Designing a minibinder against an HK97 gp10 family phage protein

The target is an HK97 gp10 family phage protein from Cytophagales, possibly a single domain of it. Its site combines an exposed strand with neighboring helices and loops rich in nonpolar side chains. All structures and binding effects described here are computed, and none is measured.

Target sequence: MSTSEYQTKIASMIRALEAEAPTIALRMGQTGLTLVKERSIRDGISVDGSFAAYSDTEVYRSSFRGKELNAGGRAYTAPSKPAKKGTWGGLRQAQGRSGGNVNLFYSGRMWSSLQVISQERNGYRYSVLTGASDRDAQAVLLGNLKRYGNFLKLTAPEVEQIQADAAGDVTDLVNQYL

Starting binder, 71 residues: MNFDDFTRYNLDFEALFRFIRARSSSLSSEEVRRLFLRYFIFQSGKISYSPDDDDDDDDEDIEEFLESILD

Modelled complex:
């Protein structure tokens, strides 16, 4: 291969990486959201360990009737004499959810609002931002972040997985040209 | 809308592309592949968690690092 032919391949490779970098960054952000959601919702694990338990403050069970309720939840909140008290954890257990550790999932609205909210380019630097997609979800997110810490942070293994996936994408593209 | 609590995922090819372009006549295909693999692990995947997390990476070591990959 001539020097000129090789230099043309290098230039073509760089142009291909420039074209694909936004997509690679987008996949990094989407993977990060998936990993955080799976760890948090399924396992009740924050970046630094398990979330704290839900409050055991007793309120009248009827106060939960404004929530989305399945059959267990409707039974838990049913009218009674005398009026019964319960807890948020008790309602969650009656509905077949985790009642012990926080996973910040009731309807899933906060978690479903977490998405890619911005894609940016500055020269050869490509960035993707993830966060809450609307004002109501942002308020819930901010309240939970203050109460439970920044559970949107990735663990070291999660960072390594995202980096390895992106490195694979870049390496595959480099190998197509060289 | 204000998105103060967000995660930023970065791919930064600036130093790497500059380094390769300056040396394209002298680098082998294997050296270029090694640069992408090692540089990407070292520099890419920067993840920040706040608008206030705006510390610039110190770039004076990057060219030294890239040259060390070629040793």
């Amino acid at each position: 291969m001539s020097t000129s032919e090789y230099q043309t391949k290098i230039a073509s490779m760089i142009r291909a990486l420039e074209a694909e970098a936004p997509t690679i960054a987008l996949r990094m952000g989407q993977t990060g959201l998936t990993l955080v959601k799976e760890r948090s919702i399924r396992d009740g694990i924050s970046v630094d360990g398990s979330f704290a338990a839900y409050s055991d403050t007793e309120v009248y069970r009827s106060s939960f009737r404004g929530k989305e309720l399945n059959a267990g939840g409707r039974a838990y909140t049913a009218p009674s004499k005398p009026a019964k008290k319960g807890t948020w954890g008790g309602l969650r257990q009656a509905q077949g959810r985790s009642g012990g550790n926080v996973n910040l999932f009731y309807s899933g609205r906060m978690w479903s609002s977490l998405q890619v909210i911005s894609q940016e380019r500055n020269g050869y630097r490509y960035s993707v931002l993830t966060g809450a997609s609307d004002r109501d979800a942002q308020a819930v997110l901010l309240g939970n972040l203050k109460r439970y810490g920044n559970f949107l942070k990735l663990t070291a293994p999660e960072v390594e997985q995202i980096q390895a996936d992106a490195a694979g994408d870049v390496t595959d593209l480099v190998n197509q040209y060289l | 809308m204000n998105f103060d609590d967000f995660t930023r995922y970065n791919l930064d090819f600036e130093a790497l592309f500059r380094f390769i372009r300056a040396r394209s006549s002298s680098l082998s295909s294997e050296e270029v592949r090694r640069l992408f693999l090692r540089y990407f692990i070292f520099q890419s995947g920067k993840i920040s968690y706040s608008p206030d997390d705006d510390d610039d990476d110190d770039d004076e070591d990057i060219e030294e690092f890239l040259e060390s990959i070629l040793d």

Binder residues 7 to 12 form a strand that pairs with the target strand around Y126, V128 and T130, while two binder helices lie against the target's helices. Each trial makes substitutions in the template, the best design so far, and is compared with it.

With F to W at position 6 and Y to F at position 49, the binder's predicted hold is essentially unchanged. The larger ring at 6 trades target L129 for L145. Binder F49 still packs on target K153 and, lacking a hydroxyl, replaces a hydrogen bond to the L154 backbone with packing. The starting design remains the template.

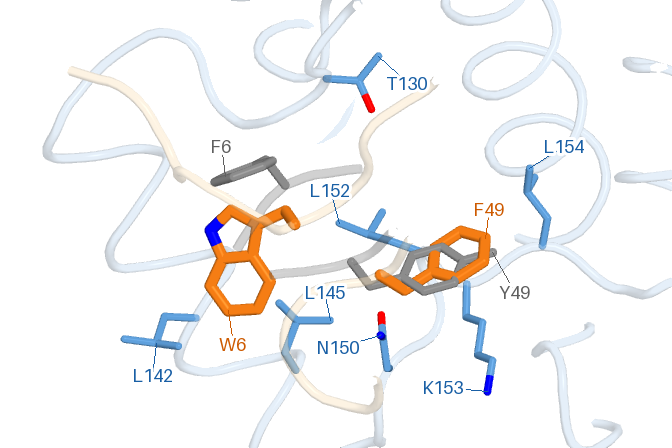
Y49F and F6W near target L145, K153 and L154, with old side chains gray, new ones orange and target residues blue. Only one of the repeated predictions is pictured each time, with dashes for its possible hydrogen bonds; some don't hold up in repeat predictions, and the text doesn't count them.

Grafting F to L at position 13, F to I at 17, S to W at 28 and Y to F at 49 onto the template loosens its predicted grip. Binder L13 no longer packs on target Y126, although binder I17 keeps its contacts. Binder W28 gives up a backbone hydrogen bond to target Y6 to pack on L178, and binder F49 loses its bond to target L154. The pose also shifts, so no single cause stands out.

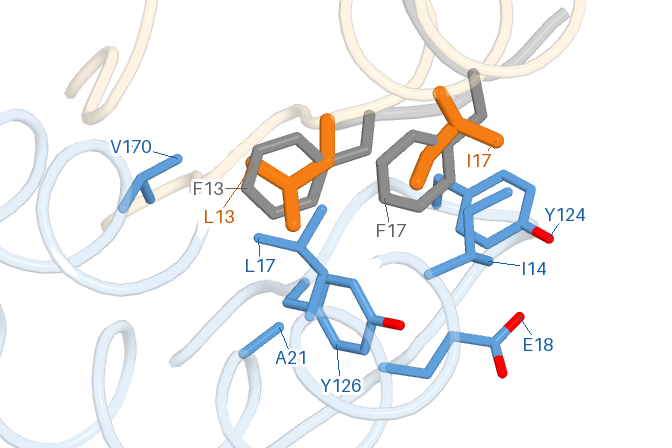
F13L and F17I near target I14, L17, Y124 and Y126.

The variant with N to M at position 10 and I to M at 47 has a computed affinity similar to the template's. Binder M10 exchanges a hydrogen bond to target S127 for packing on R125 and S127. Binder M47 keeps target V159 but trades L154 for Q163. These exchanges may roughly balance, and neither substitution is kept.

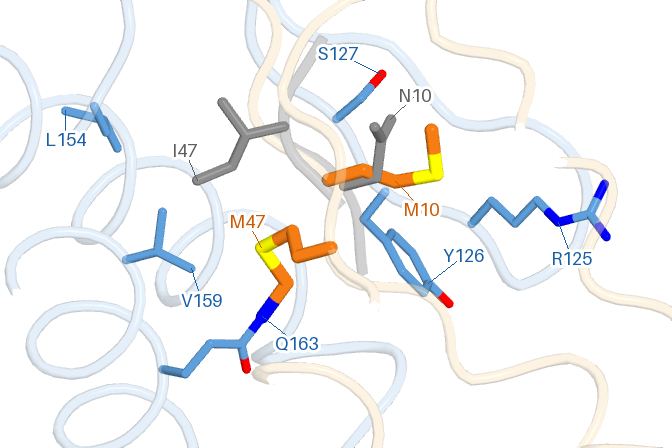
N10M and I47M near target R125, S127, V159 and Q163.

For S to Y at position 28 with R to L at 33, predicted affinity declines. Binder residue 28 keeps its backbone hydrogen bond to target Y6. Leucine at 33 packs on target V174 but cannot reproduce arginine's hydrogen bond to the backbone of L178, the target's last residue. That loss is a plausible cause, though the tyrosine may contribute.

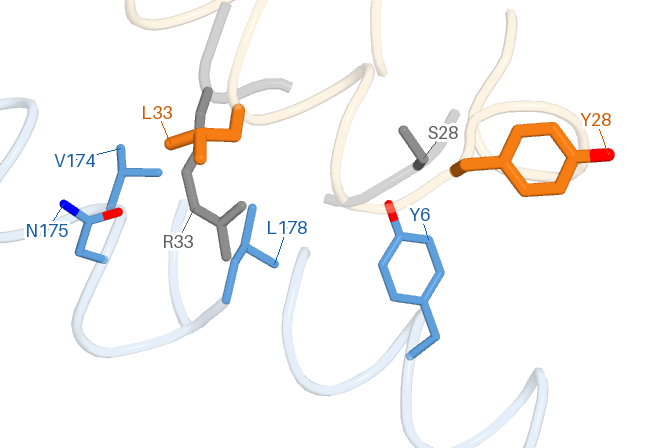
R33L and S28Y near target Y6, V174 and L178.

Applied to the template, T to V at position 7, R to D at 8, N to R at 10 and S to N at 24 are predicted to disfavor binding. Binder V7 adds packing on target L152, but the charge reversal at 8 removes a salt bridge to target E120. Binder R10 only grazes the target, and binder N24 makes no lasting contact. The pose shifts, and the binder's loop loses its hydrogen bonds to target Y6.

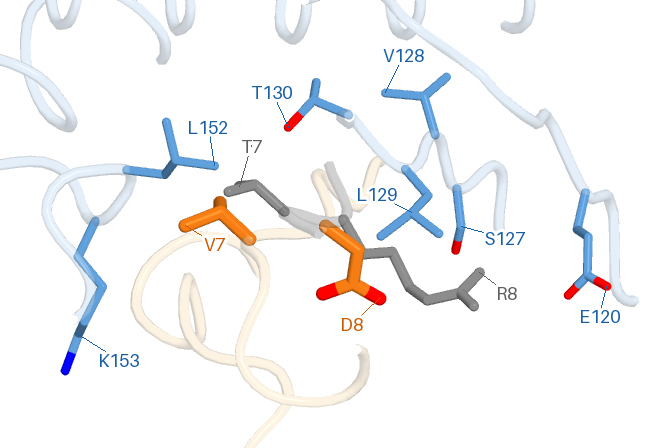
T7V and R8D near target E120, L129, T130 and L152.

With N to S at position 2 and F to L at 3, the modelled hold stays about the same. The backbone hydrogen bond from binder position 2 to target Q138 disappears, as does the packing of position 3 on target I117 and A132. This end of the binder therefore seems to contribute little. The template stays.

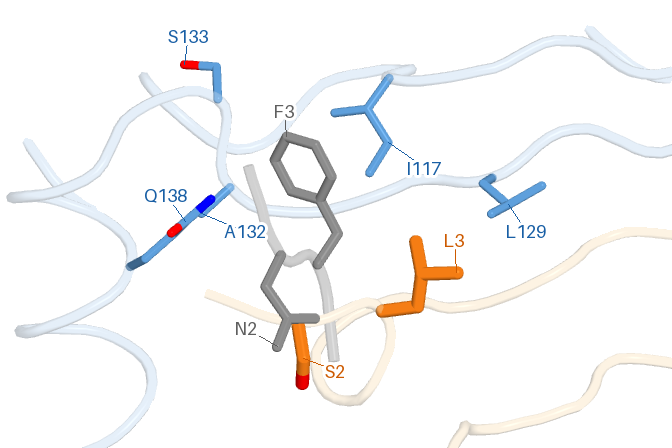
F3L and N2S near target I117, A132 and Q138.

Grafting Y to Q at position 9, L to V at 11, R to F at 21 and R to S at 33 onto the template greatly loosens its predicted grip. No reliable pose emerges, so only the old contacts can guide us. Binder Y9 packs on target M28, G29, G32, T130 and L154, and binder L11 on target A21, I24 and A25. Smaller side chains probably fill these spaces poorly, while replacing both arginines removes polar contacts.

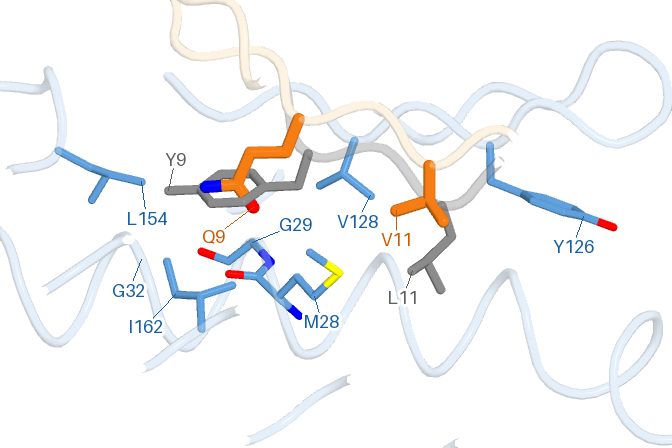
Y9Q and L11V near target M28, G29, Y126 and L154.

The variant with M to Q at position 1, Y to D at 9, N to Y at 10 and F to M at 13 has a far lower computed affinity. Binder position 1 stays disengaged, Y10 only brushes the target strand, and M13 loses the packing on target Y126 and V170. Binder D9 loses both the tyrosine's packing and its backbone pairing with target V128. A short, charged side chain likely suits this largely nonpolar pocket badly.

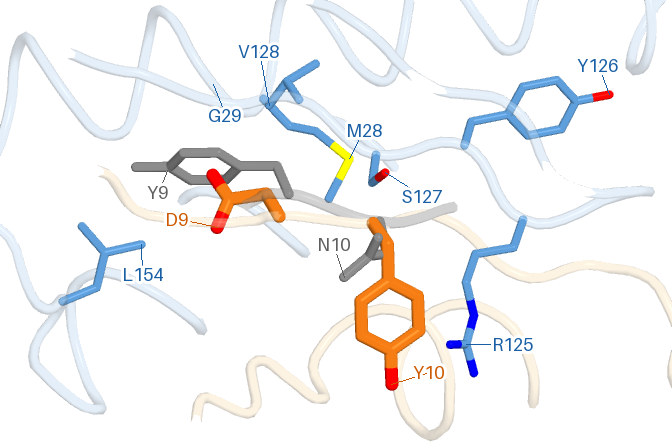
Y9D and N10Y near target M28, G29, S127 and V128.

For F to Y at position 3, L to K at 11, E to A at 14 and F to Y at 36, predicted affinity declines sharply. Binder Y3 moves to target Q138, binder A14 still touches target Y124, and binder Y36 loses target V170. Binder K11 keeps its backbone pairing but leaves target A21, I24 and A25 for M28 and Y126. Its charge is the likeliest problem on so nonpolar a surface.

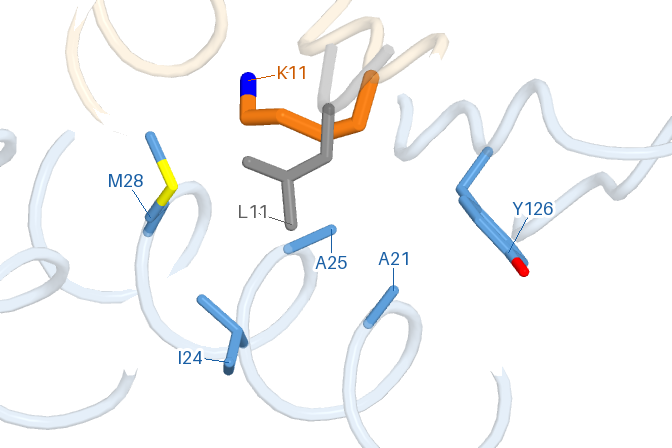
L11K near target A21, I24, A25, M28 and Y126.

Applied to the template, F to W at position 6 and E to T at 14 are predicted to favor binding. Binder W6 packs on target G131 instead of L129, while binder T14 largely withdraws from target Y124. Target R125 gains a hydrogen bond from binder N10 but loses its salt bridge with binder D12. These contacts do not clearly explain the gain, and W6 brought none when paired with F49. Both substitutions enter the template.

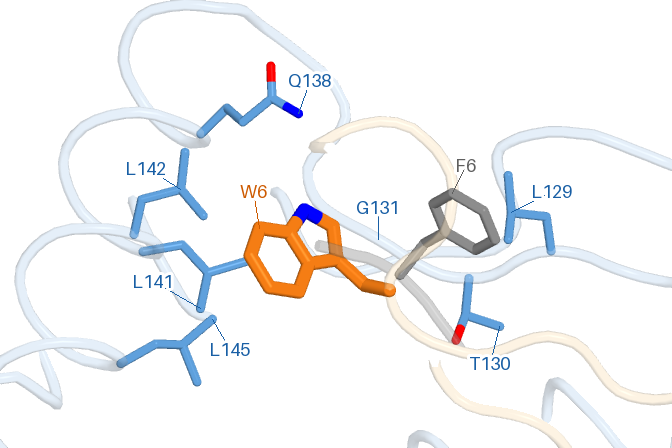
F6W near target L129, T130 and G131.

With S to P at position 29 and D to E at 52, the predicted hold is about the same. Proline has no backbone NH, and at the start of the binder's second helix it replaces a hydrogen bond to target Y6 with packing on that residue. Binder position 52 makes no lasting contact in either form. The template is unchanged.

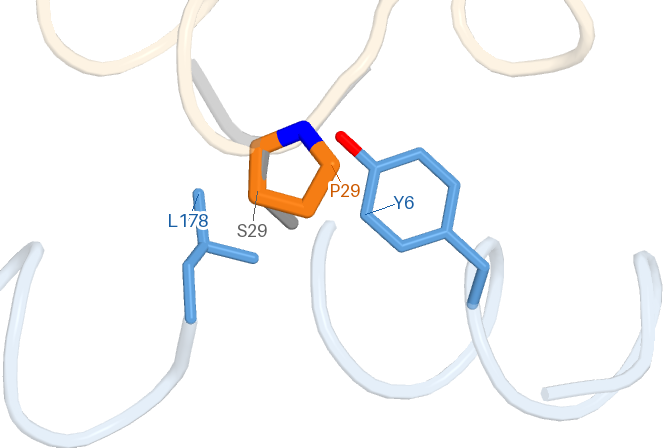
S29P near target Y6 and L178.

Grafting Y to K at position 9 and F to Y at 40 onto the template greatly loosens its predicted grip, and no dependable pose is found. Lysine would put a charge where the binder's ring packs against target M28, L154 and I162. The hydroxyl added at 40, near target A166 and A167, may also be unwelcome.

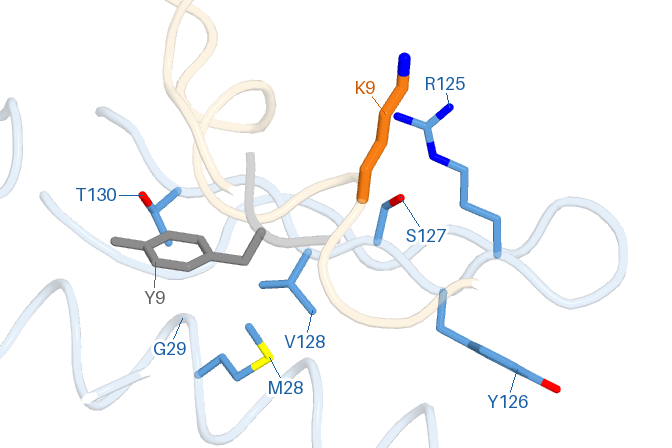
Y9K, laid onto the earlier design's pose, near target M28, G29, V128 and T130.

The variant with N to R at position 10, F to Y at 13, S to P at 29 and P to E at 51 has a higher computed affinity. Binder E51 forms a new salt bridge with target K153, and binder Y13 packs on target L17 and A21, leaving Y126 and V170. Binder R10 keeps the hydrogen bond to target S127 and packs on R125 despite their like charges, perhaps helped by the restored salt bridge from binder D12 to that arginine. Binder P29 again packs on target Y6. The credit cannot be divided, and all four substitutions enter the template.

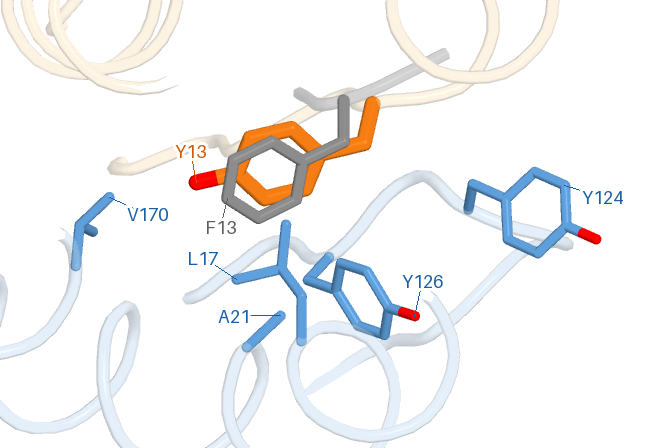
F13Y near target L17, A21, Y124 and Y126.

For R to H at position 8 with R to E at 10, predicted affinity declines. Binder H8 stays on target L129 and hydrogen bonds to S127. Binder E10 loses its own bond to target S127 but turns the like-charge pairing with R125 into a salt bridge. This looks favorable, so the contacts do not explain the decline.

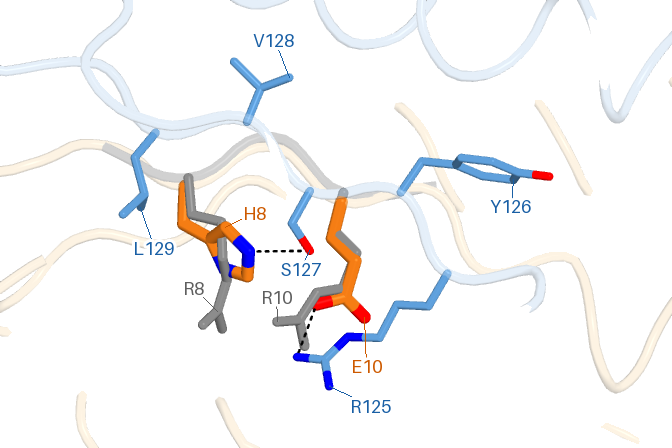
R10E and R8H near target R125, S127 and L129.

Applied to the template, Y to W at position 9, D to S at 12, S to T at 24 and S to D at 44 are predicted to strongly disfavor binding. Binder W9 keeps its backbone pairing but trades target M28 and T130 for V128 and I162, suggesting that the larger ring fits differently. Binder S12 loses the salt bridge to target R125. Binder T24 packs on target Q7, and binder D44 leaves target M28 to hydrogen bond with Q163, evidently without making up the loss.

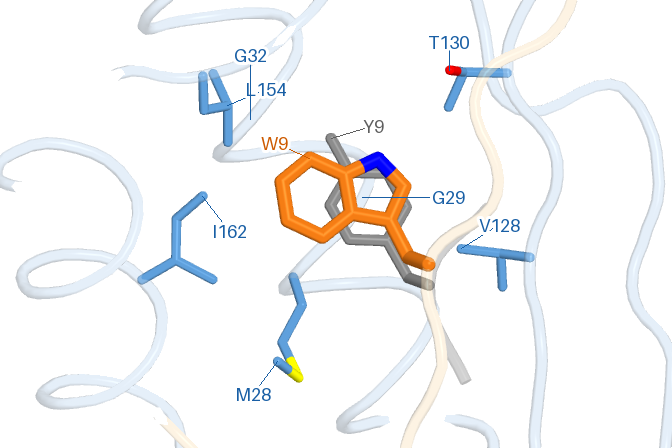
Y9W near target M28, G29, V128, L154 and I162.

With M to W at position 1, L to F at 11, I to V at 47 and Y to Q at 49, the predicted hold loosens greatly. Binder W1 leaves target Q138, while binder F11 adds packing on target A21 and Y126. The shorter binder V47 loses target V159, and binder Q49 hydrogen bonds to target N150 instead of L154. The salt bridge from binder E51 to target K153 also goes, so disruption of this binder loop may matter.

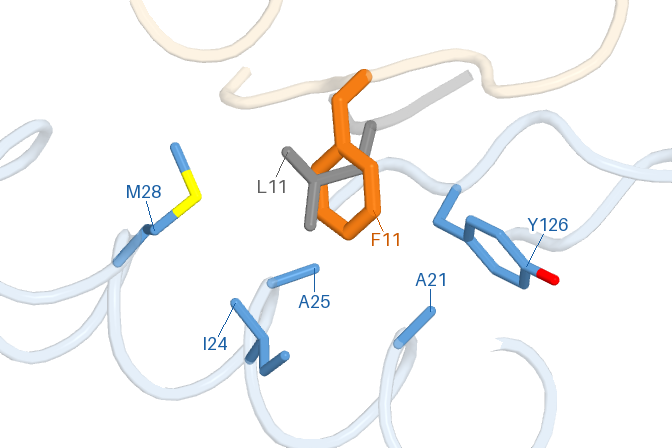
L11F near target A21, I24, A25, M28 and Y126.

Grafting L to F at position 11, R to K at 21, S to N at 28 and E to I at 51 onto the template loosens its predicted grip. Binder F11 and N28 keep the old contacts, and position 21 remains marginal. Binder I51 cannot form the salt bridge to target K153, and binder R10 loses its hydrogen bond to target S127. Those losses could explain the result, though phenylalanine may also be too bulky at 11.

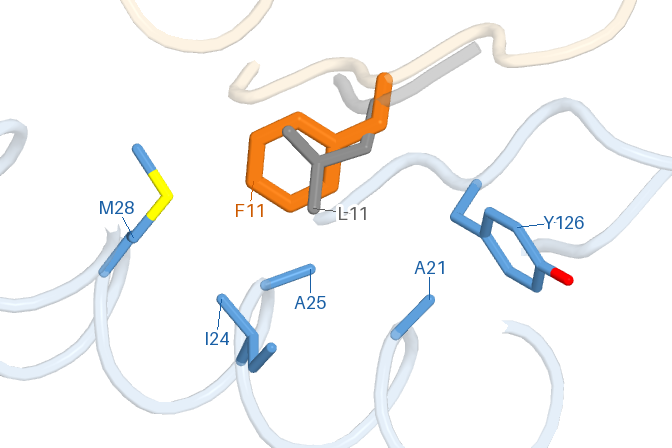
L11F beside target I24, A25, M28 and Y126.

The variant with F to L at position 3, Y to A at 13, L to K at 27 and D to Q at 56 has a lower computed affinity. Binder position 3 stays disengaged, and K27 keeps the backbone bond to target Y6. Binder A13 still pairs with target Y124 but is too short to reach L17 and A21, while binder Q56 loses a salt bridge to target R125. Either loss could contribute.

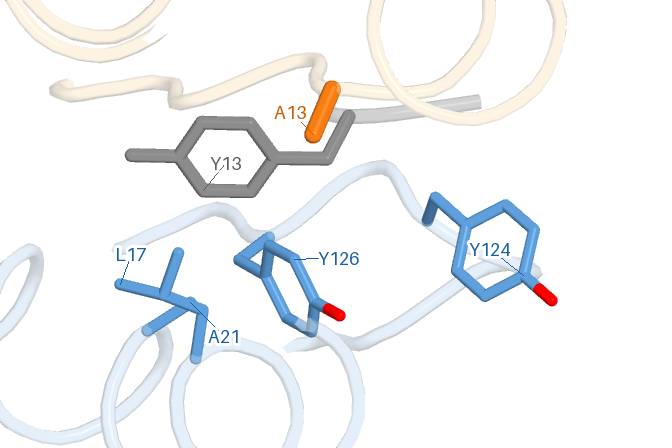
Y13A near target L17, A21, Y124 and Y126.

The best design overall is the template from trial 13. It carries F to W at position 6, N to R at 10, F to Y at 13, E to T at 14, S to P at 29 and P to E at 51, and its interface is predicted with confidence.

Final binder: MNFDDWTRYRLDYTALFRFIRARSSSLSPEEVRRLFLRYFIFQSGKISYSEDDDDDDDDEDIEEFLESILD

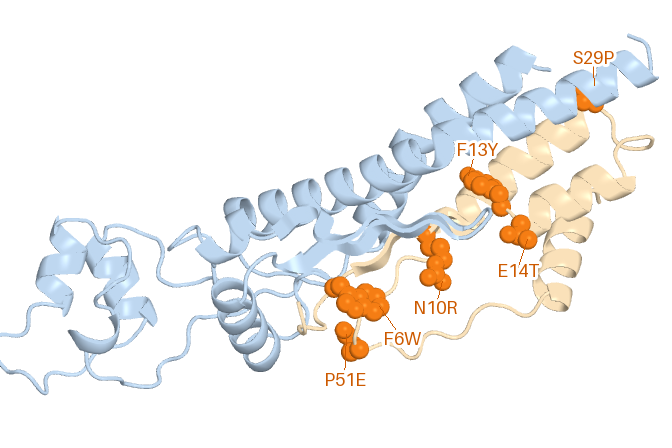
The final complex, with the target pale blue, the binder pale orange and side chains that differ from the start as orange spheres.

The predictions favor a binder whose backbone pairs with target Y124, Y126, V128 and T130. They favor tyrosine at binder position 9, against target M28, G29 and L154, and leucine at 11, against target I24, A25 and M28. Every variant altering either position fares worse, often far worse, although each also carries other substitutions. An aromatic ring at binder position 13 appears useful, and the binder's F17, V32, F36, F40 and I47 cover further nonpolar target surface.

Around this core, the predictions favor binder R33 bonding to the target's last residue, binder Y49 bonding to target L154, and acidic side chains at binder positions 12 and 56 for target R125 and at 51 for target K153. Binder positions 2 and 3 seem tolerant. The changes to avoid are charge or altered size at 9 and 11 and loss of the ring at 13. An added salt bridge or extra packing does not by itself ensure a better predicted affinity.